# Exploring a minibinder against the Ounavirinae modifier of suppressor tRNAs

The starting design is an 87-residue minibinder: GRVEAVAIPLDADIKTVMRLTLLPSLALSMEIGDPETGEFSSPLLNRKQAKKLLKILKKRKKKSPFKEQIEKGIKVIEEFLEKTKNQ

Its target is the Ounavirinae modifier of suppressor tRNAs, or possibly one domain of it: MKREINALVKPLTKTQLKAQIDKGGSLDTVYKECRRYGEILYKSDYEYTYTVNFKTNEKVTDLVTEIYISYKDLYWHFELVKGEVKTAGWSINKPAVVDL

Backbone model:
Amino acid sequence: MKREINALVKPLTKTQLKAQIDKGGSLDTVYKECRRYGEILYKSDYEYTYTVNFKTNEKVTDLVTEIYISYKDLYWHFELVKGEVKTAGWSINKPAVVDL
Amino acid sequence: GRVEAVAIPLDADIKTVMRLTLLPSLALSMEIGDPETGEFSSPLLNRKQAKKLLKILKKRKKKSPFKEQIEKGIKVIEEFLEKTKNQ
Repeated sequence: MKREINALVKPLTKTQLKAQIDKGGSLDTVYKECRRYGEILYKSDYEYTYTVNFKTNEKVTDLVTEIYISYKDLYWHFELVKGEVKTAGWSINKPAVVDL
Repeated sequence: GRVEAVAIPLDADIKTVMRLTLLPSLALSMEIGDPETGEFSSPLLNRKQAKKLLKILKKRKKKSPFKEQIEKGIKVIEEFLEKTKNQ
């Protein structure tokens, strides 16, 4: 069963994944691919506060999940809010937090 | 953990704002956008980019009406550089 399921789903290439980020594609597609095949190097939840109205100094706080995944010789970075990928990126450089 | 973005207006009308945040991962986040629409781009900065931004902020601080915000942003970048100096 696992072999038959794996034969139906091909991993995306590095170039295809980068294009989803660089050319306005689906961040969710990149995240799901990295979660399925990659290795999580770091995962943390944090509260992120920012100003939304500078006249009133009104602020909003979101709960953000930050994740680094190693996949296809890249370090992928994701920020999720309420389970949705809001930000995604990649780097050839290992993130500082992994060396701690 | 808890982090708060330092917001630096990039124009007098505050139509474009830069947010600087040192994330718990020790990544330096820079978001630039319009606070009214909530549309922001959010690259992470490496050390080389952070040093360039630091130089820009120090130069621009004297002429800016947002000196306090710029100084807070400078301190965020300096903390990033100090905490990642072994990279």

The binder's first strand makes backbone hydrogen bonds with target E47 and T49, while binder side chains cover target Y46, Y48, Y50 and F54. Elsewhere, binder S25 hydrogen-bonds to target E66, and binder L44 rests on target H77.

All structures and outcomes here are computed, not measured. Substitutions are always in the binder, and each mutant is compared with the baseline, the best design so far.

## T21→F + S25→D

T21 touches target Y48, while S25 contacts target Y42, V97 and E66. What do a ring and an acid do here?

Prediction: The mutant comes out far behind, with no reliable pose. Aspartate may repel target E66, though either substitution could be responsible.

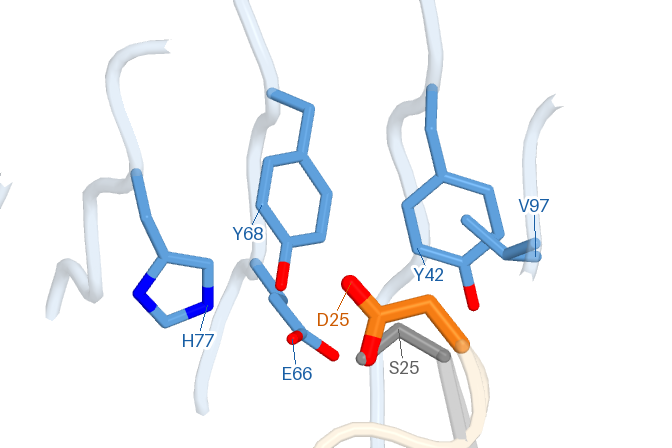
S25→D is overlaid on the earlier pose near target Y42, E66 and V97, with the old side chain gray, the new orange and target residues blue. These views use one predicted model apiece and draw its polar contacts as dashes; only those that persist from model to model count as bonds in the text.

## L23→Y + Q87→I

L23 lies against target Y46 and E66, and Q87 against target A96. How do tyrosine and isoleucine compare?

Prediction: The calculation strongly disfavors them and cannot place the binder confidently. Tyrosine may be too bulky here.

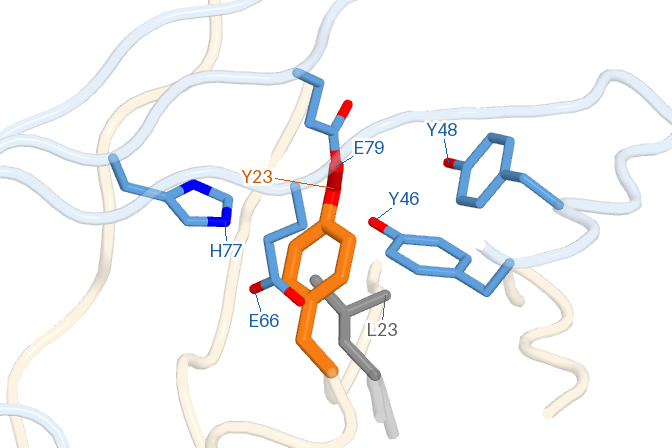
L23→Y is shown with target Y46, Y48 and E66.

## M30→V + L44→R

M30 has no lasting target contact, and L44 touches target H77. What follows from valine and arginine?

Prediction: This mutant comes out far ahead and becomes the baseline. R44 still touches target H77, adding salt bridges to target E66 and E79 and a hydrogen bond to target Y68. Binder L23 loses contact with target E66. Charge pairing probably explains the gain, since V30 stays off the interface, but neither substitution is tested alone.

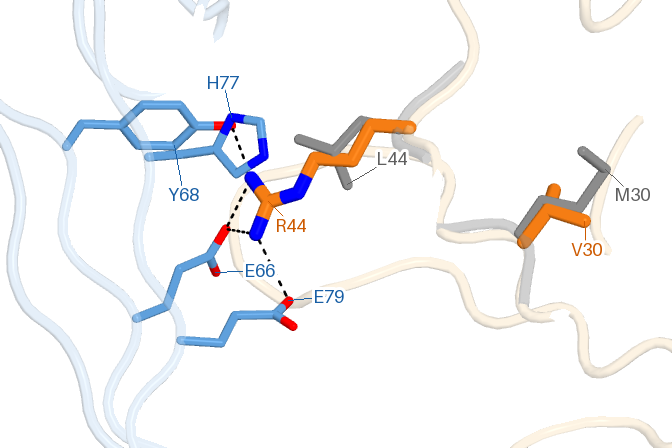
M30→V + L44→R appears with target E66, Y68, H77 and E79.

## S25→I + R44→Y

S25 hydrogen-bonds to target E66, and R44 pairs with target E66 and E79. Can isoleucine and tyrosine serve instead?

Prediction: The mutant is far less likely to bind, by the model, and its placement is uncertain. It probably leaves the target's acids without suitable partners.

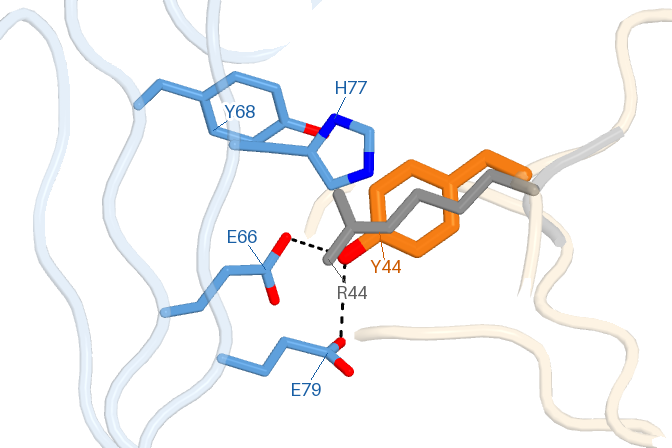
R44→Y is drawn among target E66, Y68, H77 and E79.

## L23→F + A27→I

L23 meets target Y46, while A27 grazes target Y68. What happens when both grow?

Prediction: The pair is computed to be highly unfavorable. No dependable pose emerges, so crowding is only a possible explanation.

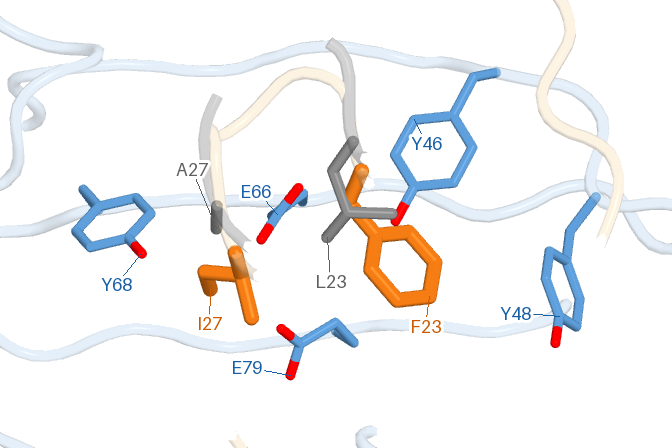
L23→F + A27→I is shown beside target Y46, E66 and Y68.

## T21→L + A27→R

T21 rests on target Y48, and A27 just reaches target Y68. How do leucine and arginine fare?

Prediction: They are predicted to weaken binding sharply, leaving the pose unresolved. Arginine may lack room at position 27, or leucine may fit poorly against target Y48.

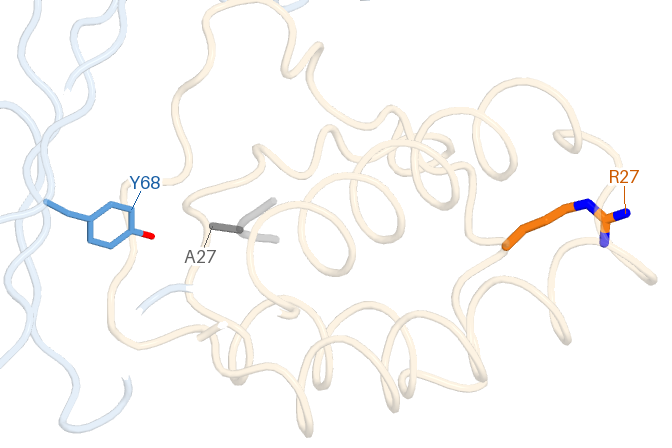
A27→R is overlaid on the earlier pose beside target Y68.

## V3→D + A5→V

V3 touches target Y46 and Y48, A5 touches target Y48, and both bond to the target's backbone. What do aspartate and valine change?

Prediction: The mutant falls far behind, without a trustworthy pose. A short acid or added bulk could disturb the strand pairing.

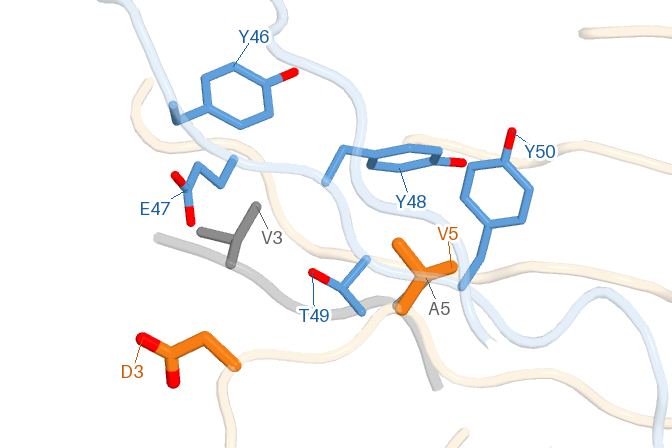
V3→D + A5→V appears along target Y46 through Y50.

## L23→Y + S42→Q

L23 contacts target Y46, and S42 now only brushes target T87. What is the effect of tyrosine with glutamine?

Prediction: Binding is much less likely, by the model, which finds no convincing arrangement. Another setback involving a ring at position 23 suggests a poor fit there.

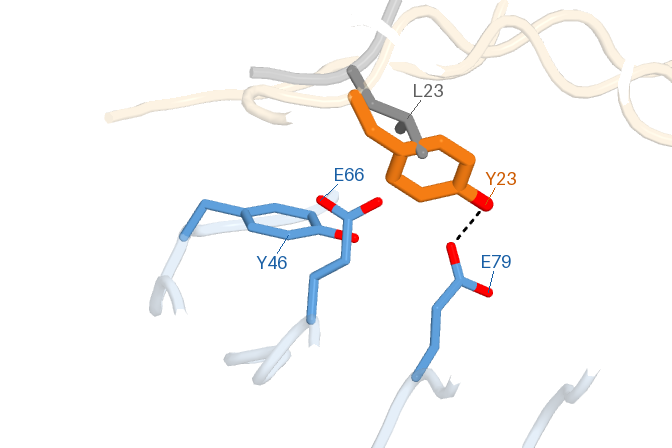
L23→Y is drawn with target Y46, E66 and E79.

## L23→K + E71→Q

L23 sits on target Y46, while E71, in a binder helix, makes no regular target contact. How do lysine and glutamine compare?

Prediction: The mutant comes out about level, so the baseline stays. K23 keeps contact with target Y46, hydrogen-bonds to it and forms a salt bridge with target E79. Target Y48 gains a hydrogen bond from binder T21 but loses contact with binder V3. These shifts may offset one another.

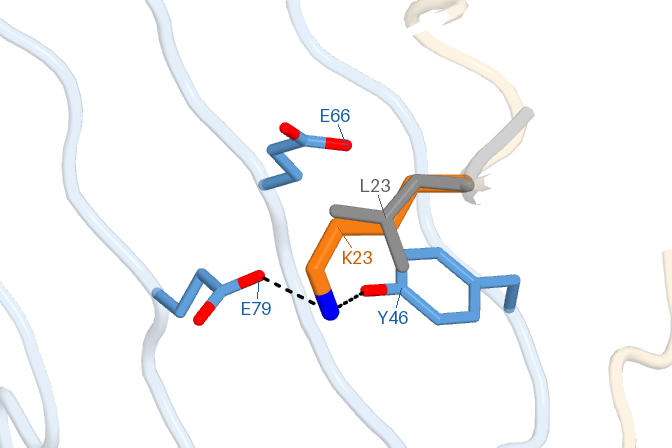
L23→K is shown near target Y46, E66 and E79.

## L23→I + R44→K

L23 touches target Y46, and R44 engages target E66, Y68, H77 and E79. Do these conservative substitutions matter?

Prediction: Computed binding hardly changes, and the baseline is kept. I23 touches target Y46 and E66, while K44 retains only target H77 and the E79 salt bridge. Positive charge may matter more than arginine's full network.

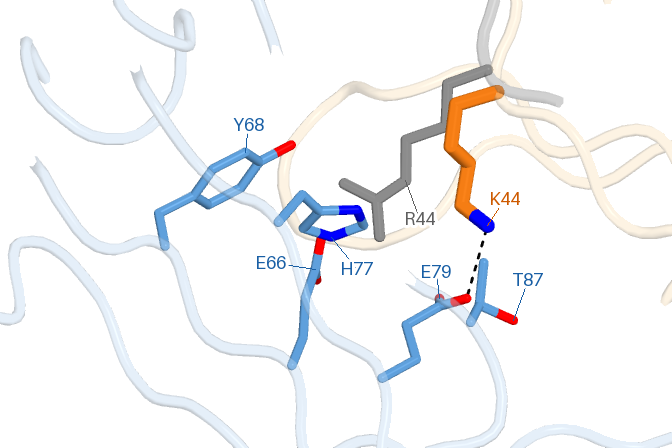
R44→K appears among target E66, Y68, H77 and E79.

## P24→I + E31→Y

P24 leans on target Y46, and E31 hydrogen-bonds to target Y48. What do isoleucine and tyrosine bring?

Prediction: The calculation heavily disfavors them and yields no clear pose. The loop may need proline's rigidity, or tyrosine may crowd target Y48.

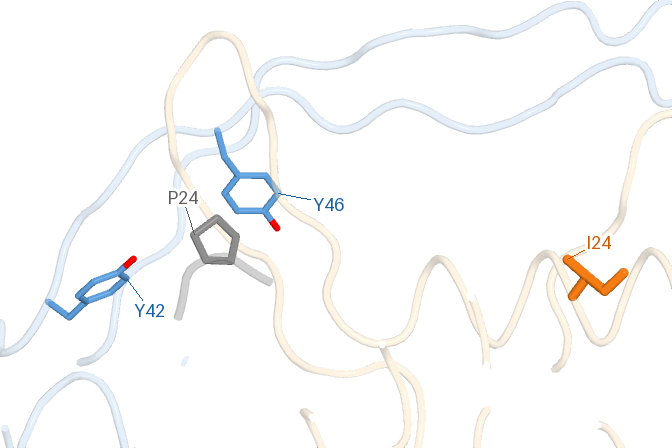
P24→I is overlaid on the earlier pose near target Y42 and Y46.

## L23→F + R44→Q

L23 meets target Y46, and R44 bridges target E66 and E79. What happens with a ring and a neutral amide?

Prediction: Binding is predicted to weaken greatly, and the binder's position is uncertain. Both bulk and lost charge are plausible causes.

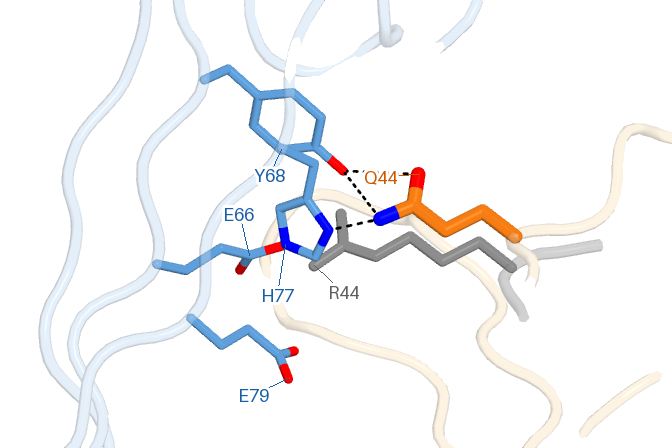
R44→Q is shown with target E66, Y68, H77 and E79.

## R2→E + V3→E

R2 forms a salt bridge with target E47, and V3 covers target Y46 and Y48. How does the strand respond to glutamates?

Prediction: The change is computed to be roughly neutral and is not kept. E2 sits near the like charge of target E47. E3 loses target Y48 but retains target Y46 and the backbone hydrogen bonds, which may matter more than charge here.

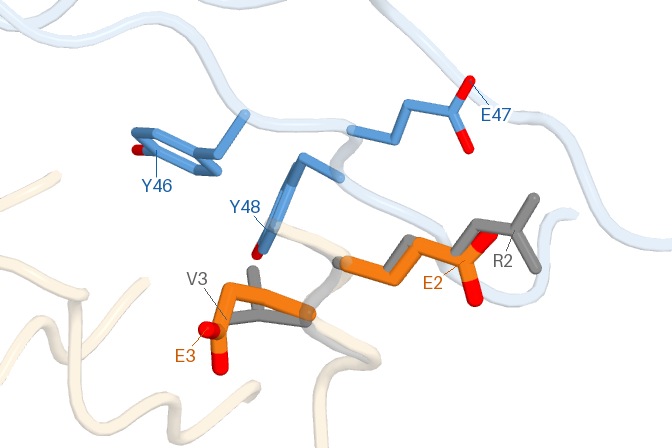
R2→E + V3→E is drawn beside target Y46, E47 and Y48.

## I14→L + S25→V

I14 touches target F54, and S25 hydrogen-bonds to target E66. Can leucine and valine take their places?

Prediction: This mutant lands far behind, with no settled pose. Given the earlier S25 replacements, losing the small hydroxyl-bearing side chain seems the likelier cause.

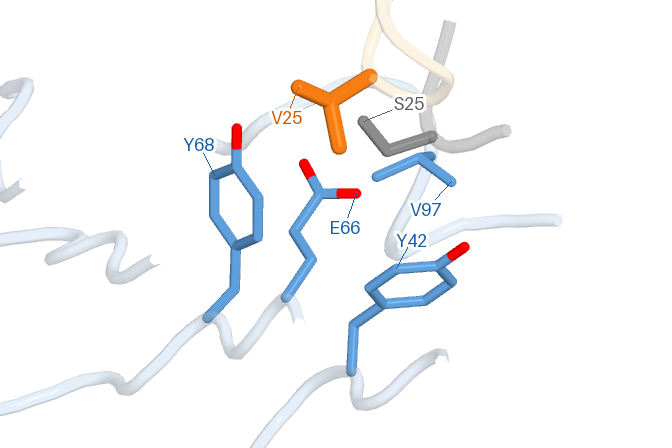
S25→V appears with target Y42, E66, Y68 and V97.

## V3→W + A27→M

V3 lies on target Y46 and Y48, while A27 skims target Y68. What do larger hydrophobic side chains do?

Prediction: They make binding far less likely, by the model. Either could overfill its site, but there is no reliable pose to check.

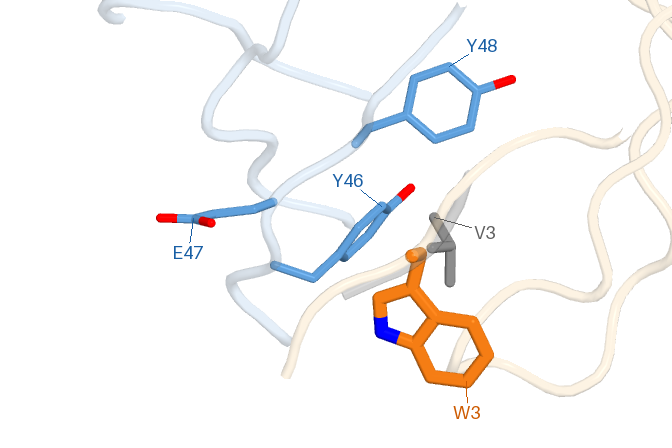
V3→W is shown against target Y46, E47 and Y48.

## P43→G + Q87→L

P43 has no persistent target contact, and Q87 touches target A96. How do glycine and leucine fare?

Prediction: The calculation favors this mutant, which becomes the baseline. L87 rests on target L100, while G43 makes no lasting contact. The hydrophobic pairing may help, or glycine may ease the strand beside binder R44; their contributions cannot be separated.

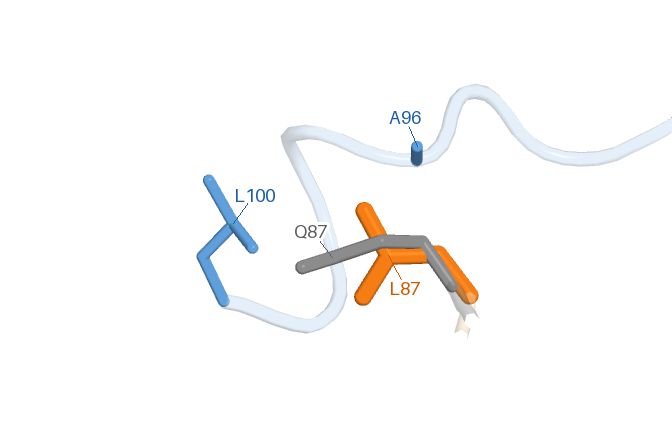
Q87→L is drawn with target A96 and L100.

## V3→I + A5→L

V3 contacts target Y46 and Y48, and A5 contacts target Y48. What follows from enlarging both?

Prediction: The pair is computed to be very unfavorable and is dropped. Backbone pairing survives, and L5 also reaches target Y50, but I3 loses target Y48. Binder L23 and S25 gain packing with target E66 and Y68, respectively, while binder E4 and L87 lose it with target K59 and L100. Added bulk may shift the binder, though the contacts do not explain so large a drop.

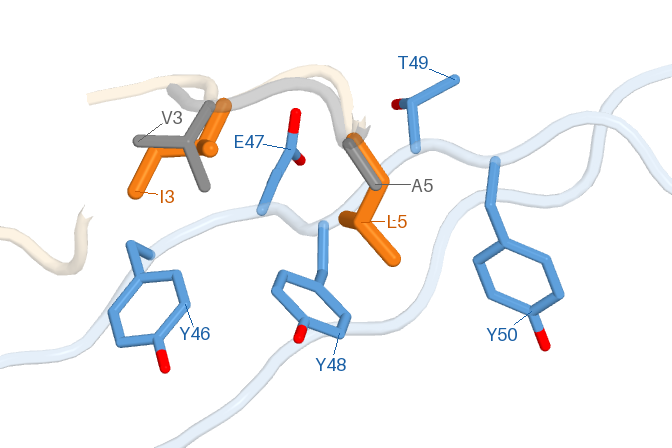
V3→I + A5→L appears along target Y46 through Y50.

## What this target wants from a binder

The best design carries M30→V + P43→G + L44→R + Q87→L and comes out far ahead of the start in the prediction, with a confidently modelled interface: GRVEAVAIPLDADIKTVMRLTLLPSLALSVEIGDPETGEFSSGRLNRKQAKKLLKILKKRKKKSPFKEQIEKGIKVIEEFLEKTKNL

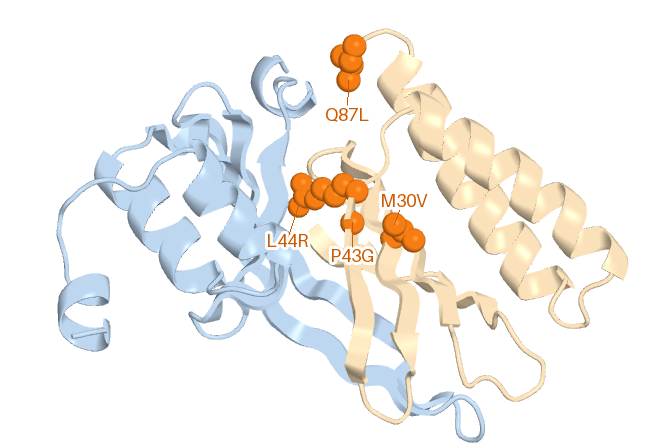
The final complex shows the target in pale blue, the binder in pale orange and side chains differing from the start as orange spheres.

The predictions favor a positive side chain at binder position 44, arginine or apparently lysine, facing the target's acidic E66 and E79. They also favor keeping backbone pairing through binder positions 1, 3 and 5, a small polar S25 and a nonaromatic residue at 23. Leucine at 87 is favored together with glycine at 43.

Target aromatics supply much of the remaining modelled interface. Binder L23 and P24 cover target Y46, binder T21 and E31 meet target Y48, binder R19 lies on target Y50, and nonpolar binder A7, I14, V17 and P35 gather around target F54.

The predictions argue against rings at binder position 23, larger residues at 5 or 27, replacing S25 and removing the charge at 44. Because the substitutions come in pairs, each of these preferences remains an inference.